The target is the bacillithiol system protein YtxJ from an unclassified member of the Bacteroidota, possibly a single domain of it: MKWIEINNTRELEQFLANADKTQPLIIFKHSTRCSVSRMSKQLFEGEWKNDKEVYLINVVENRETSNSVASKFGIQHESPQILVIKNGRCIYDASHSMIDANTVSGYM

The starting design is a 68-residue minibinder: QNIDFSKIDASPFSEKELLYMLEVSFELAITLGEILDFESPEDPTIYDNVINLIRWIKKQIREIEAAQ

Predicted complex (target, then binder):
Amino acid sequence: MKWIEINNTRELEQFLANADKTQPLIIFKHSTRCSVSRMSKQLFEGEWKNDKEVYLINVVENRETSNSVASKFGIQHESPQILVIKNGRCIYDASHSMIDANTVSGYM
Amino acid sequence: QNIDFSKIDASPFSEKELLYMLEVSFELAITLGEILDFESPEDPTIYDNVINLIRWIKKQIREIEAAQ
Repeated sequence: MKWIEINNTRELEQFLANADKTQPLIIFKHSTRCSVSRMSKQLFEGEWKNDKEVYLINVVENRETSNSVASKFGIQHESPQILVIKNGRCIYDASHSMIDANTVSGYM
Repeated sequence: QNIDFSKIDASPFSEKELLYMLEVSFELAITLGEILDFESPEDPTIYDNVINLIRWIKKQIREIEAAQ
């Protein structure tokens, strides 16, 4: 699978603006200093069997970008957290042990 | 040593037993991850094996549910 890092709010807006509105855009919020987040990301990587890229926000290094996602979509910030964005709306989110690649694949 | 879970027969385990094993394995992986942060061990093989066990358990549960 392929991760695409979102490093600032400008990149976030560009990725959202350029997204095919009929295709989901998937954002994974990851804390590099949290064992729960590292475990969740590793499990997701091993179970994701889709060719679609997943966007990654390092919440330790990019707090402003992470907070922008929460405010833009009205979804309380968590880490780890996955968000499925379609048609400019968050249609699914999950945090911590609820993050599951097979579930997310169901929104593709 | 890395364990190859693809060779393990799941037929002895019910879905309920697999769900319990999953819960326990999650807690173990979290604990092992915290130990790795604190101790900085040279070999993360036990942690990696628990991660692969979790993947195997989740696959078995999906297969049972798909057969229903």

The site is built from the target's helical residues Ser35, Val36, Arg38, Met39, Gln42, Leu43, Gly46, Glu47 and Asn102, together with loop residues Ser97, Ile99 and Asp100. The binder meets it mainly through two helices. All structures and outcomes here are computed, and no experiment supports the predicted differences in binding. Each variant is compared with its parent, the best design up to that point, and mutations always refer to the binder.

A29I enlarges an alanine in the first helix that rests against the target's Met39. The variant ranks worse. It cannot be placed on the target with confidence, so its contacts are unknown, but a branched side chain may need more room than this spot offers.

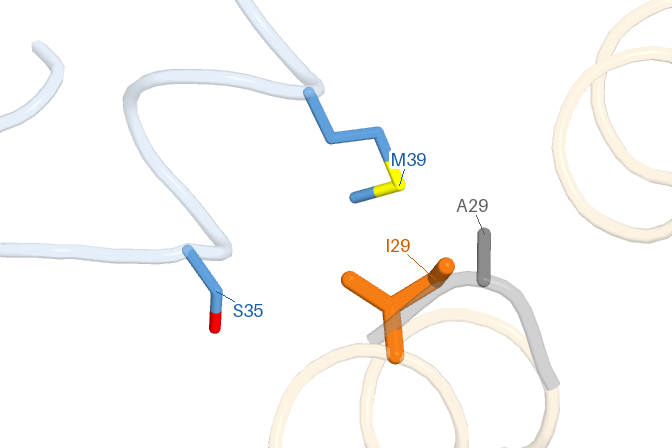
A29I beside the target's Ser35 and Met39, with the old side chain in gray, the new one in orange and target residues in blue. Only one of the repeated predictions is pictured each time, with dashes for its possible hydrogen bonds; the discussion ignores those that don't recur across predictions.

In the second helix, I51V removes one carbon from an isoleucine that lies against the target's Gln42. The modelled interface deteriorates, again with no reliable pose. Valine may fall short of the target surface, and it is also a relatively poor helix former.

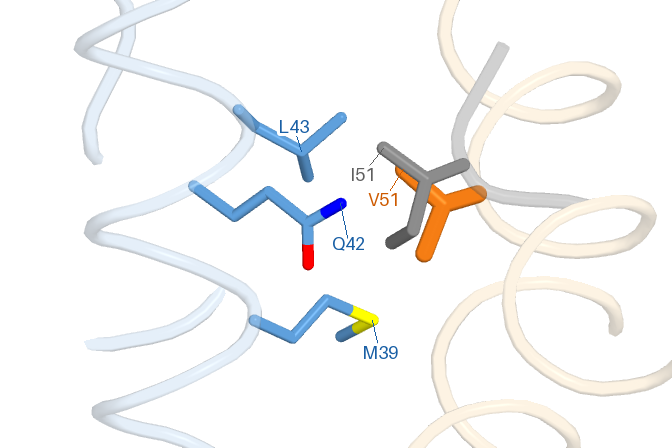
I51V with the target's Met39, Gln42 and Leu43.

R55I replaces an arginine that hydrogen-bonds to the backbone of the target's Gln42 and leans on its Glu47. This variant ranks far better and becomes the parent. Ile55 gives up the hydrogen bond and nestles against the target's Leu43, Gly46 and Glu47. Elsewhere, binder Tyr47 now touches target Gln42, and binder Arg62 forms a salt bridge with target Glu47. Glycine leaves an open patch on a helix surface, which a compact hydrophobic group probably covers better than a long, flexible, charged one.

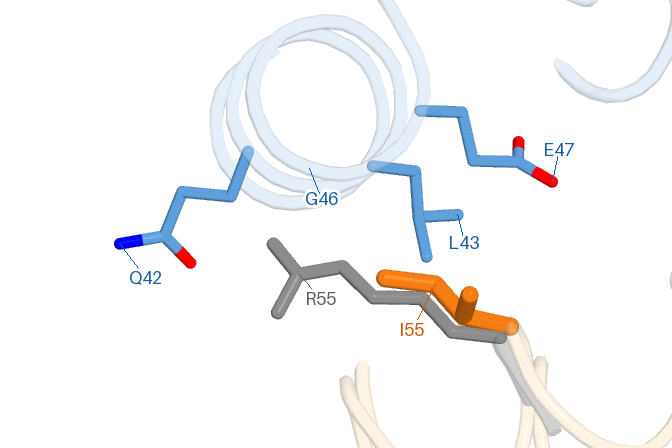
R55I with the target's Gln42, Leu43, Gly46 and Glu47.

Binder Ile30 covers the target's Val36 and Met39, while its backbone hydrogen-bonds to Ser35. With I30S, the modelled interface deteriorates sharply. The serine hydrogen-bonds to Ser35 and to the backbone of Val36, and still touches Val36, but no longer reaches Met39. Binder Phe26 and Ile54 also lose the target's Leu43, although the first helix picks up a few other contacts. The new polar bonds apparently cannot repay the lost hydrophobic packing.

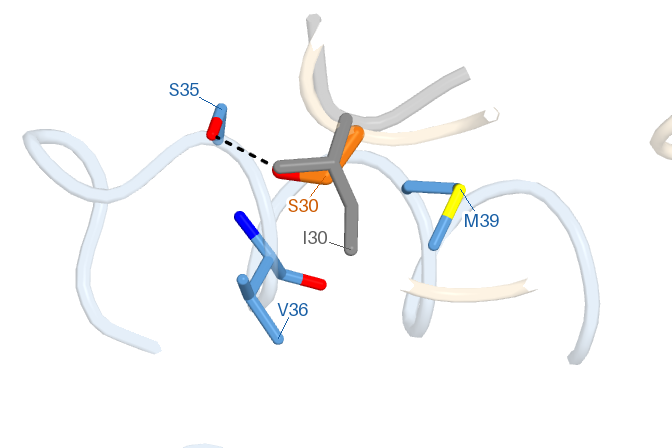
I30S with the target's Ser35, Val36 and Met39.

I51N puts an amide in place of the isoleucine that, in the present parent, contacts the target's Leu43. The variant ranks far worse and yields no dependable pose. Taken with the valine result, this suggests that position 51 needs both the reach and the nonpolar surface of isoleucine.

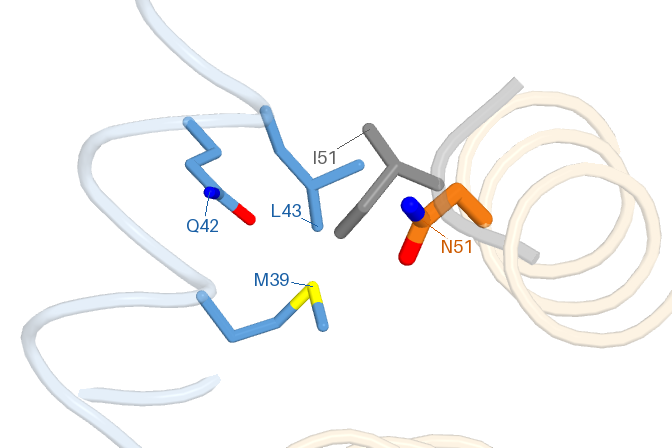
I51N with the target's Met39, Gln42 and Leu43.

Y47K changes the binder's Tyr47, which both lies against the target's Gln42 and hydrogen-bonds to it. The result ranks far worse. Lysine only grazes Gln42, and the binder shifts: its first helix gains contacts with the target's Val36, Ser97 and Met98, while Ile55 leaves the target's Gly46. The broad aromatic ring may help to fix the orientation in a way that a flexible chain cannot.

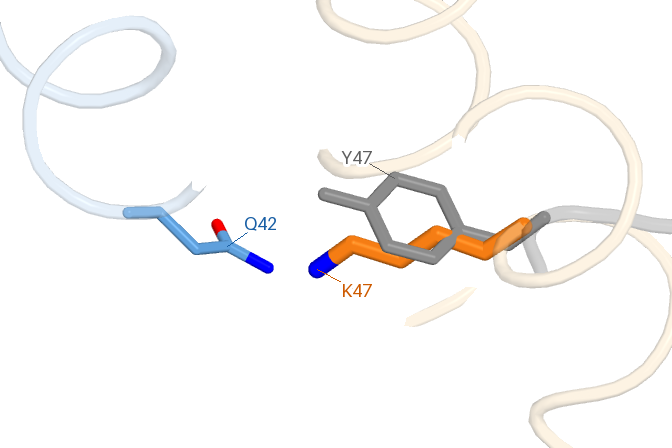
Y47K with the target's Gln42, the old binder being superimposed on the new pose.

Binder Ile54 sits against the target's Leu43, and I54Y introduces a large ring there. The modelled interface deteriorates greatly, leaving no trustworthy placement. Tyrosine is plausibly too bulky for a position so close to the center of the site.

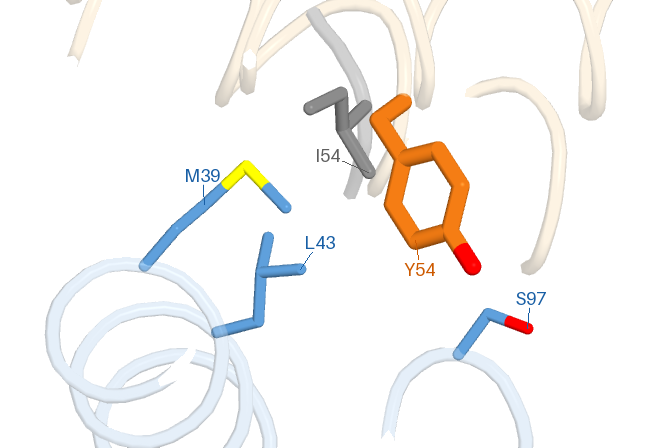
I54Y with the target's Met39, Leu43 and Ser97.

Further along the second helix, R62F replaces the arginine that pairs with the target's Glu47 and touches its Asn102. This variant ranks worse. Phenylalanine keeps the Asn102 contact but cannot form the salt bridge, and the backbone bond from binder Ile30 to target Ser35 also disappears. This polar edge of the site seems to suit a positive charge better than a hydrophobic ring.

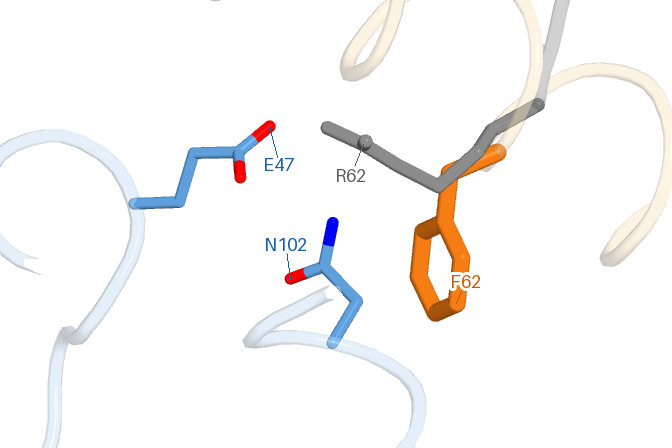
R62F with the target's Glu47 and Asn102.

K58G removes the side chain of a lysine that rests on the target's Glu47 and forms salt bridges with both Glu47 and Asp100. The variant ranks far worse, and its pose is too uncertain to interpret. Losing both charge pairs is a likely cause, although glycine could also destabilize the helix.

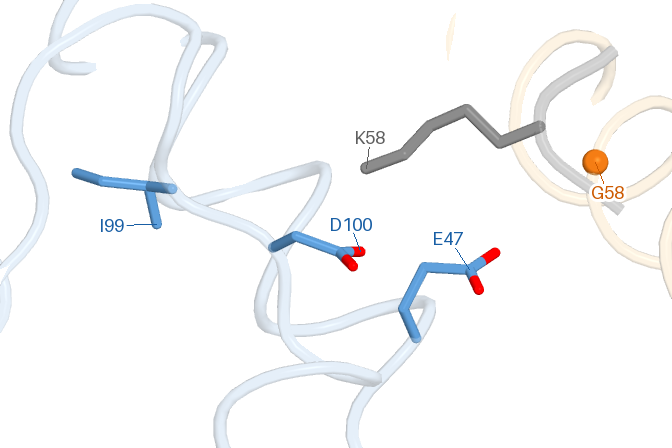
K58G with the target's Glu47, Ile99 and Asp100.

G33Q adds a side chain in the first helix, where the glycine backbone hydrogen-bonds to the target's Arg38. The modelled interface deteriorates markedly. Glutamine touches the target's Ser35 and Arg38, but the backbone bond is gone, and binder Ile30 loses its contacts with Ser35 and Val36. The hydrogen bond to target Gln42 passes from binder Tyr47 to Asp48. The added bulk probably prevents the close approach that glycine allows.

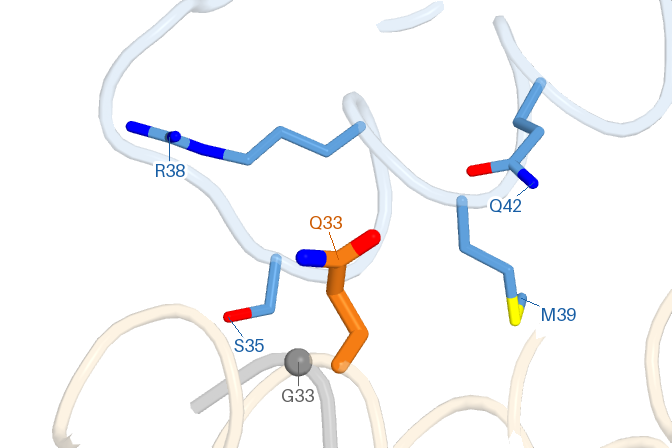
G33Q with the target's Ser35, Arg38, Met39 and Gln42.

Y47E places an acid where the binder's tyrosine packs against and hydrogen-bonds to the target's Gln42. It ranks worse than the parent. The glutamate makes no lasting contact with the target. Since both charges do less well here, the missing ring is a likelier explanation than the sign of the charge.

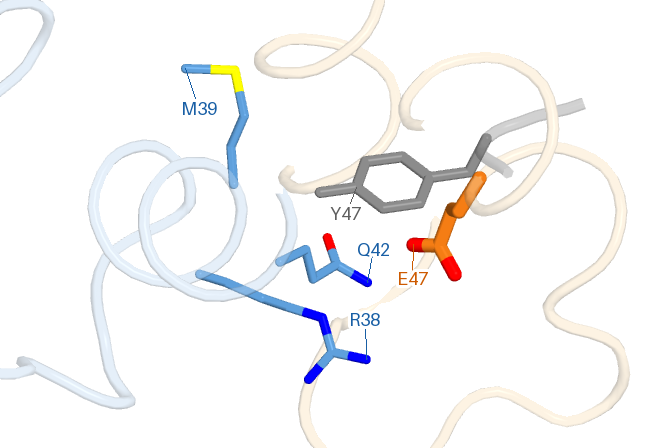
Y47E with the target's Arg38, Met39 and Gln42.

I54V shortens the isoleucine that meets the target's Leu43. The modelled interface deteriorates. Valine still reaches Leu43, though presumably less snugly, and binder Ile30 loses its backbone bond to target Ser35. With tyrosine also disfavored, position 54 appears to accept only a narrow range of sizes.

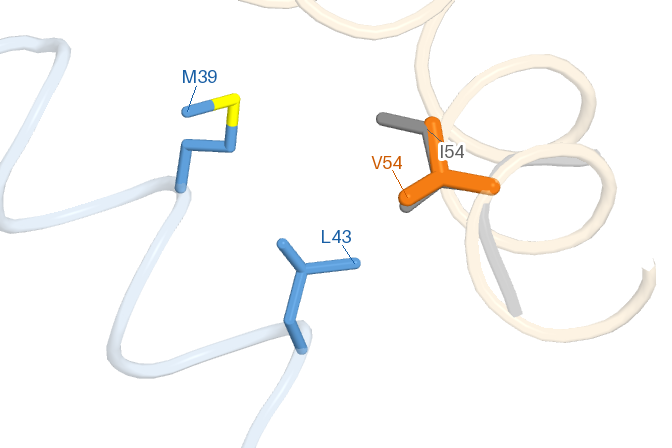
I54V with the target's Met39 and Leu43.

In the first helix, F26W enlarges the ring that lies over the target's Met39 and Leu43. The variant ranks about the same, and the parent is retained. Tryptophan keeps both contacts and adds the target's Ser97. Binder Asp48 gains a hydrogen bond to target Gln42, while Tyr47 loses that residue and Ile30 loses its bond to Ser35. Gains and losses may cancel, and the Ser35 bond alone does not seem to decide the ranking.

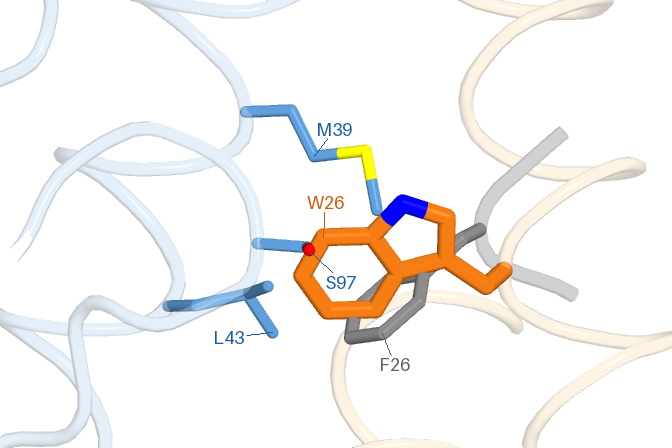
F26W with the target's Met39, Leu43 and Ser97.

K58N substitutes a short, neutral amide for the lysine that bridges the target's Glu47 and Asp100. It ranks far worse. Asparagine hydrogen-bonds to Glu47, but both salt bridges are lost, as is the bond from binder Ile30 to target Ser35. Together with the glycine variant, this points to a need for length and positive charge between the two acids.

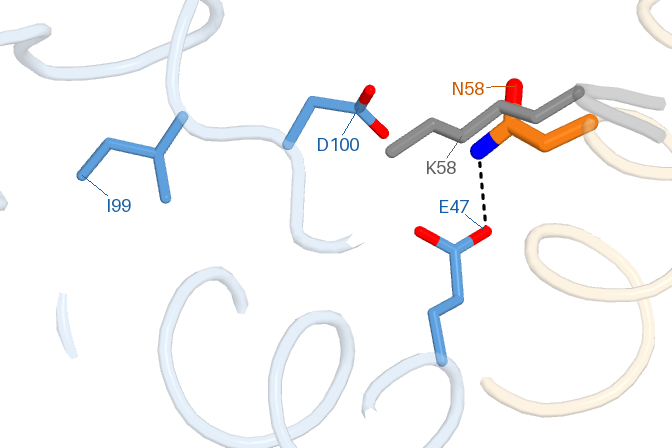
K58N with the target's Glu47, Ile99 and Asp100.

L19E changes a first-helix leucine that has no persistent contact with the target. The modelled interface improves, and the mutation is carried forward. Glutamate does not engage the target either, and the one new contact is between binder Phe38, in a loop, and target Arg38. A charged residue may suit a solvent-facing position better, but the contacts do not explain the gain directly.

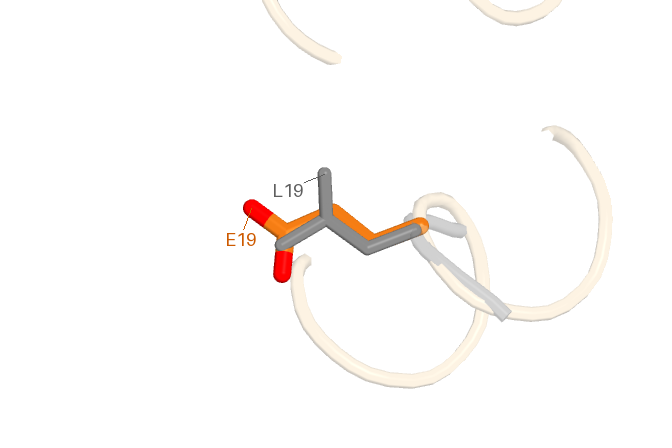
L19E, with no target residue close enough to be drawn.

P44A replaces a proline near the start of the second helix, likewise without a stable target contact. This variant ranks better and becomes the parent. Alanine also stays clear of the target, but binder Tyr47 now rests on target Arg38, while Gly33 loses its backbone bond to that arginine. Removing the proline's constraint may let the nearby tyrosine settle differently, an indirect effect that the contacts cannot confirm.

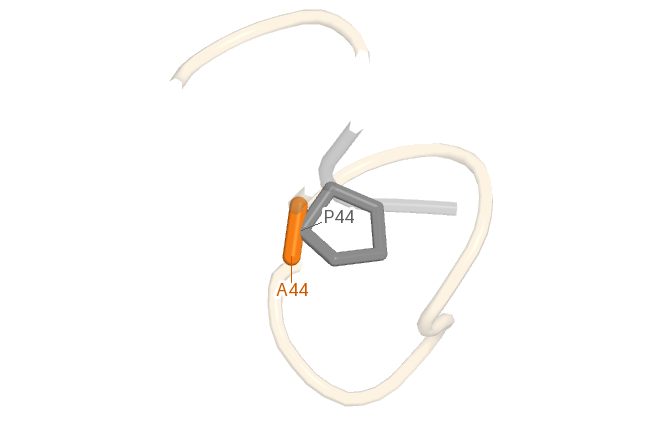
P44A, which has no target residue near enough to show.

Y47H puts a smaller ring in place of the binder's tyrosine, which now lies against the target's Arg38 and Gln42 and hydrogen-bonds to the backbone of Met39. The modelled interface deteriorates. Histidine makes only a hydrogen bond to Gln42, and the return of the bond from binder Gly33 to target Arg38 does not compensate. Like lysine and glutamate, it appears to lack the combination of a broad face and a far-reaching hydroxyl.

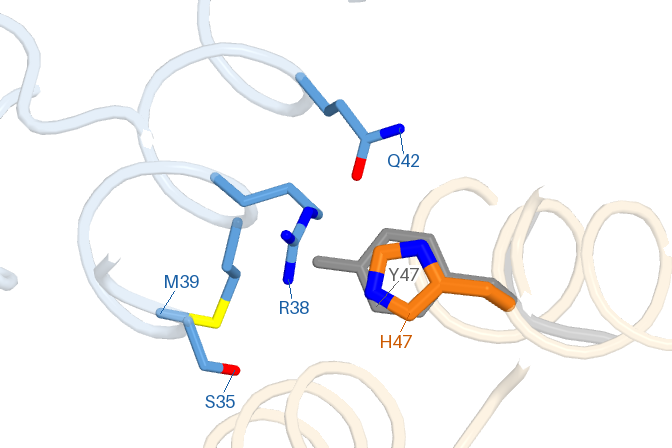
Y47H with the target's Ser35, Arg38, Met39 and Gln42.

The best design overall carries R55I, L19E and P44A. It ranks far better than the starting design, and its interface is predicted with confidence: QNIDFSKIDASPFSEKELEYMLEVSFELAITLGEILDFESPEDATIYDNVINLIIWIKKQIREIEAAQ

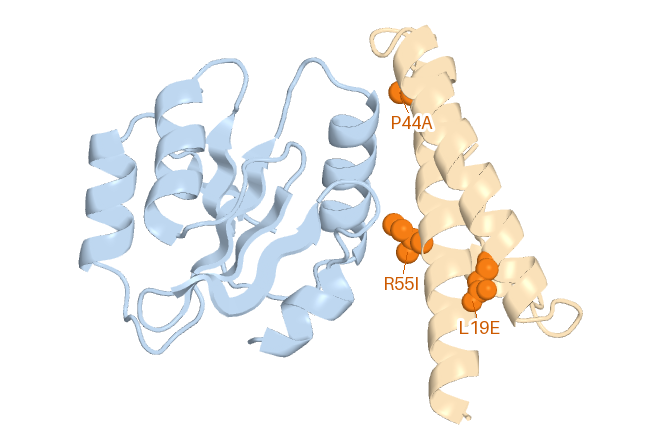
The whole final complex, with the target in pale blue, the binder in pale orange and the side chains that differ from the start as orange spheres.

The predictions favor a closely fitted hydrophobic center over the target's Val36, Met39, Leu43 and Gly46. The binder supplies it through an aromatic residue at 26, either phenylalanine or tryptophan, a small alanine at 29, and isoleucines at 30, 51, 54 and 55. The largest gain comes from covering the patch around Gly46 with isoleucine in place of arginine. Glycine at 33 appears to keep the first helix close to the target.

Around this center, the preferred chemistry is more polar. Binder position 47 favors tyrosine, lying against the target's Arg38 and Gln42, with binder Phe38 also touching Arg38. Long, positive side chains suit the acidic edge, where binder Lys58 pairs with the target's Glu47 and Asp100, and Arg62 pairs with Glu47. Outside the contact surface, glutamate at 19 and alanine at 44 are favored for less certain reasons.

The changes to avoid, according to these predictions, are added bulk at 29, 33 or 54, shorter side chains at 51 or 54, polar residues at 30 or 51, replacement of the tyrosine at 47, and loss of positive charge at 58 or 62. In these variants, a new hydrogen bond does not make up for lost hydrophobic packing or a lost salt bridge.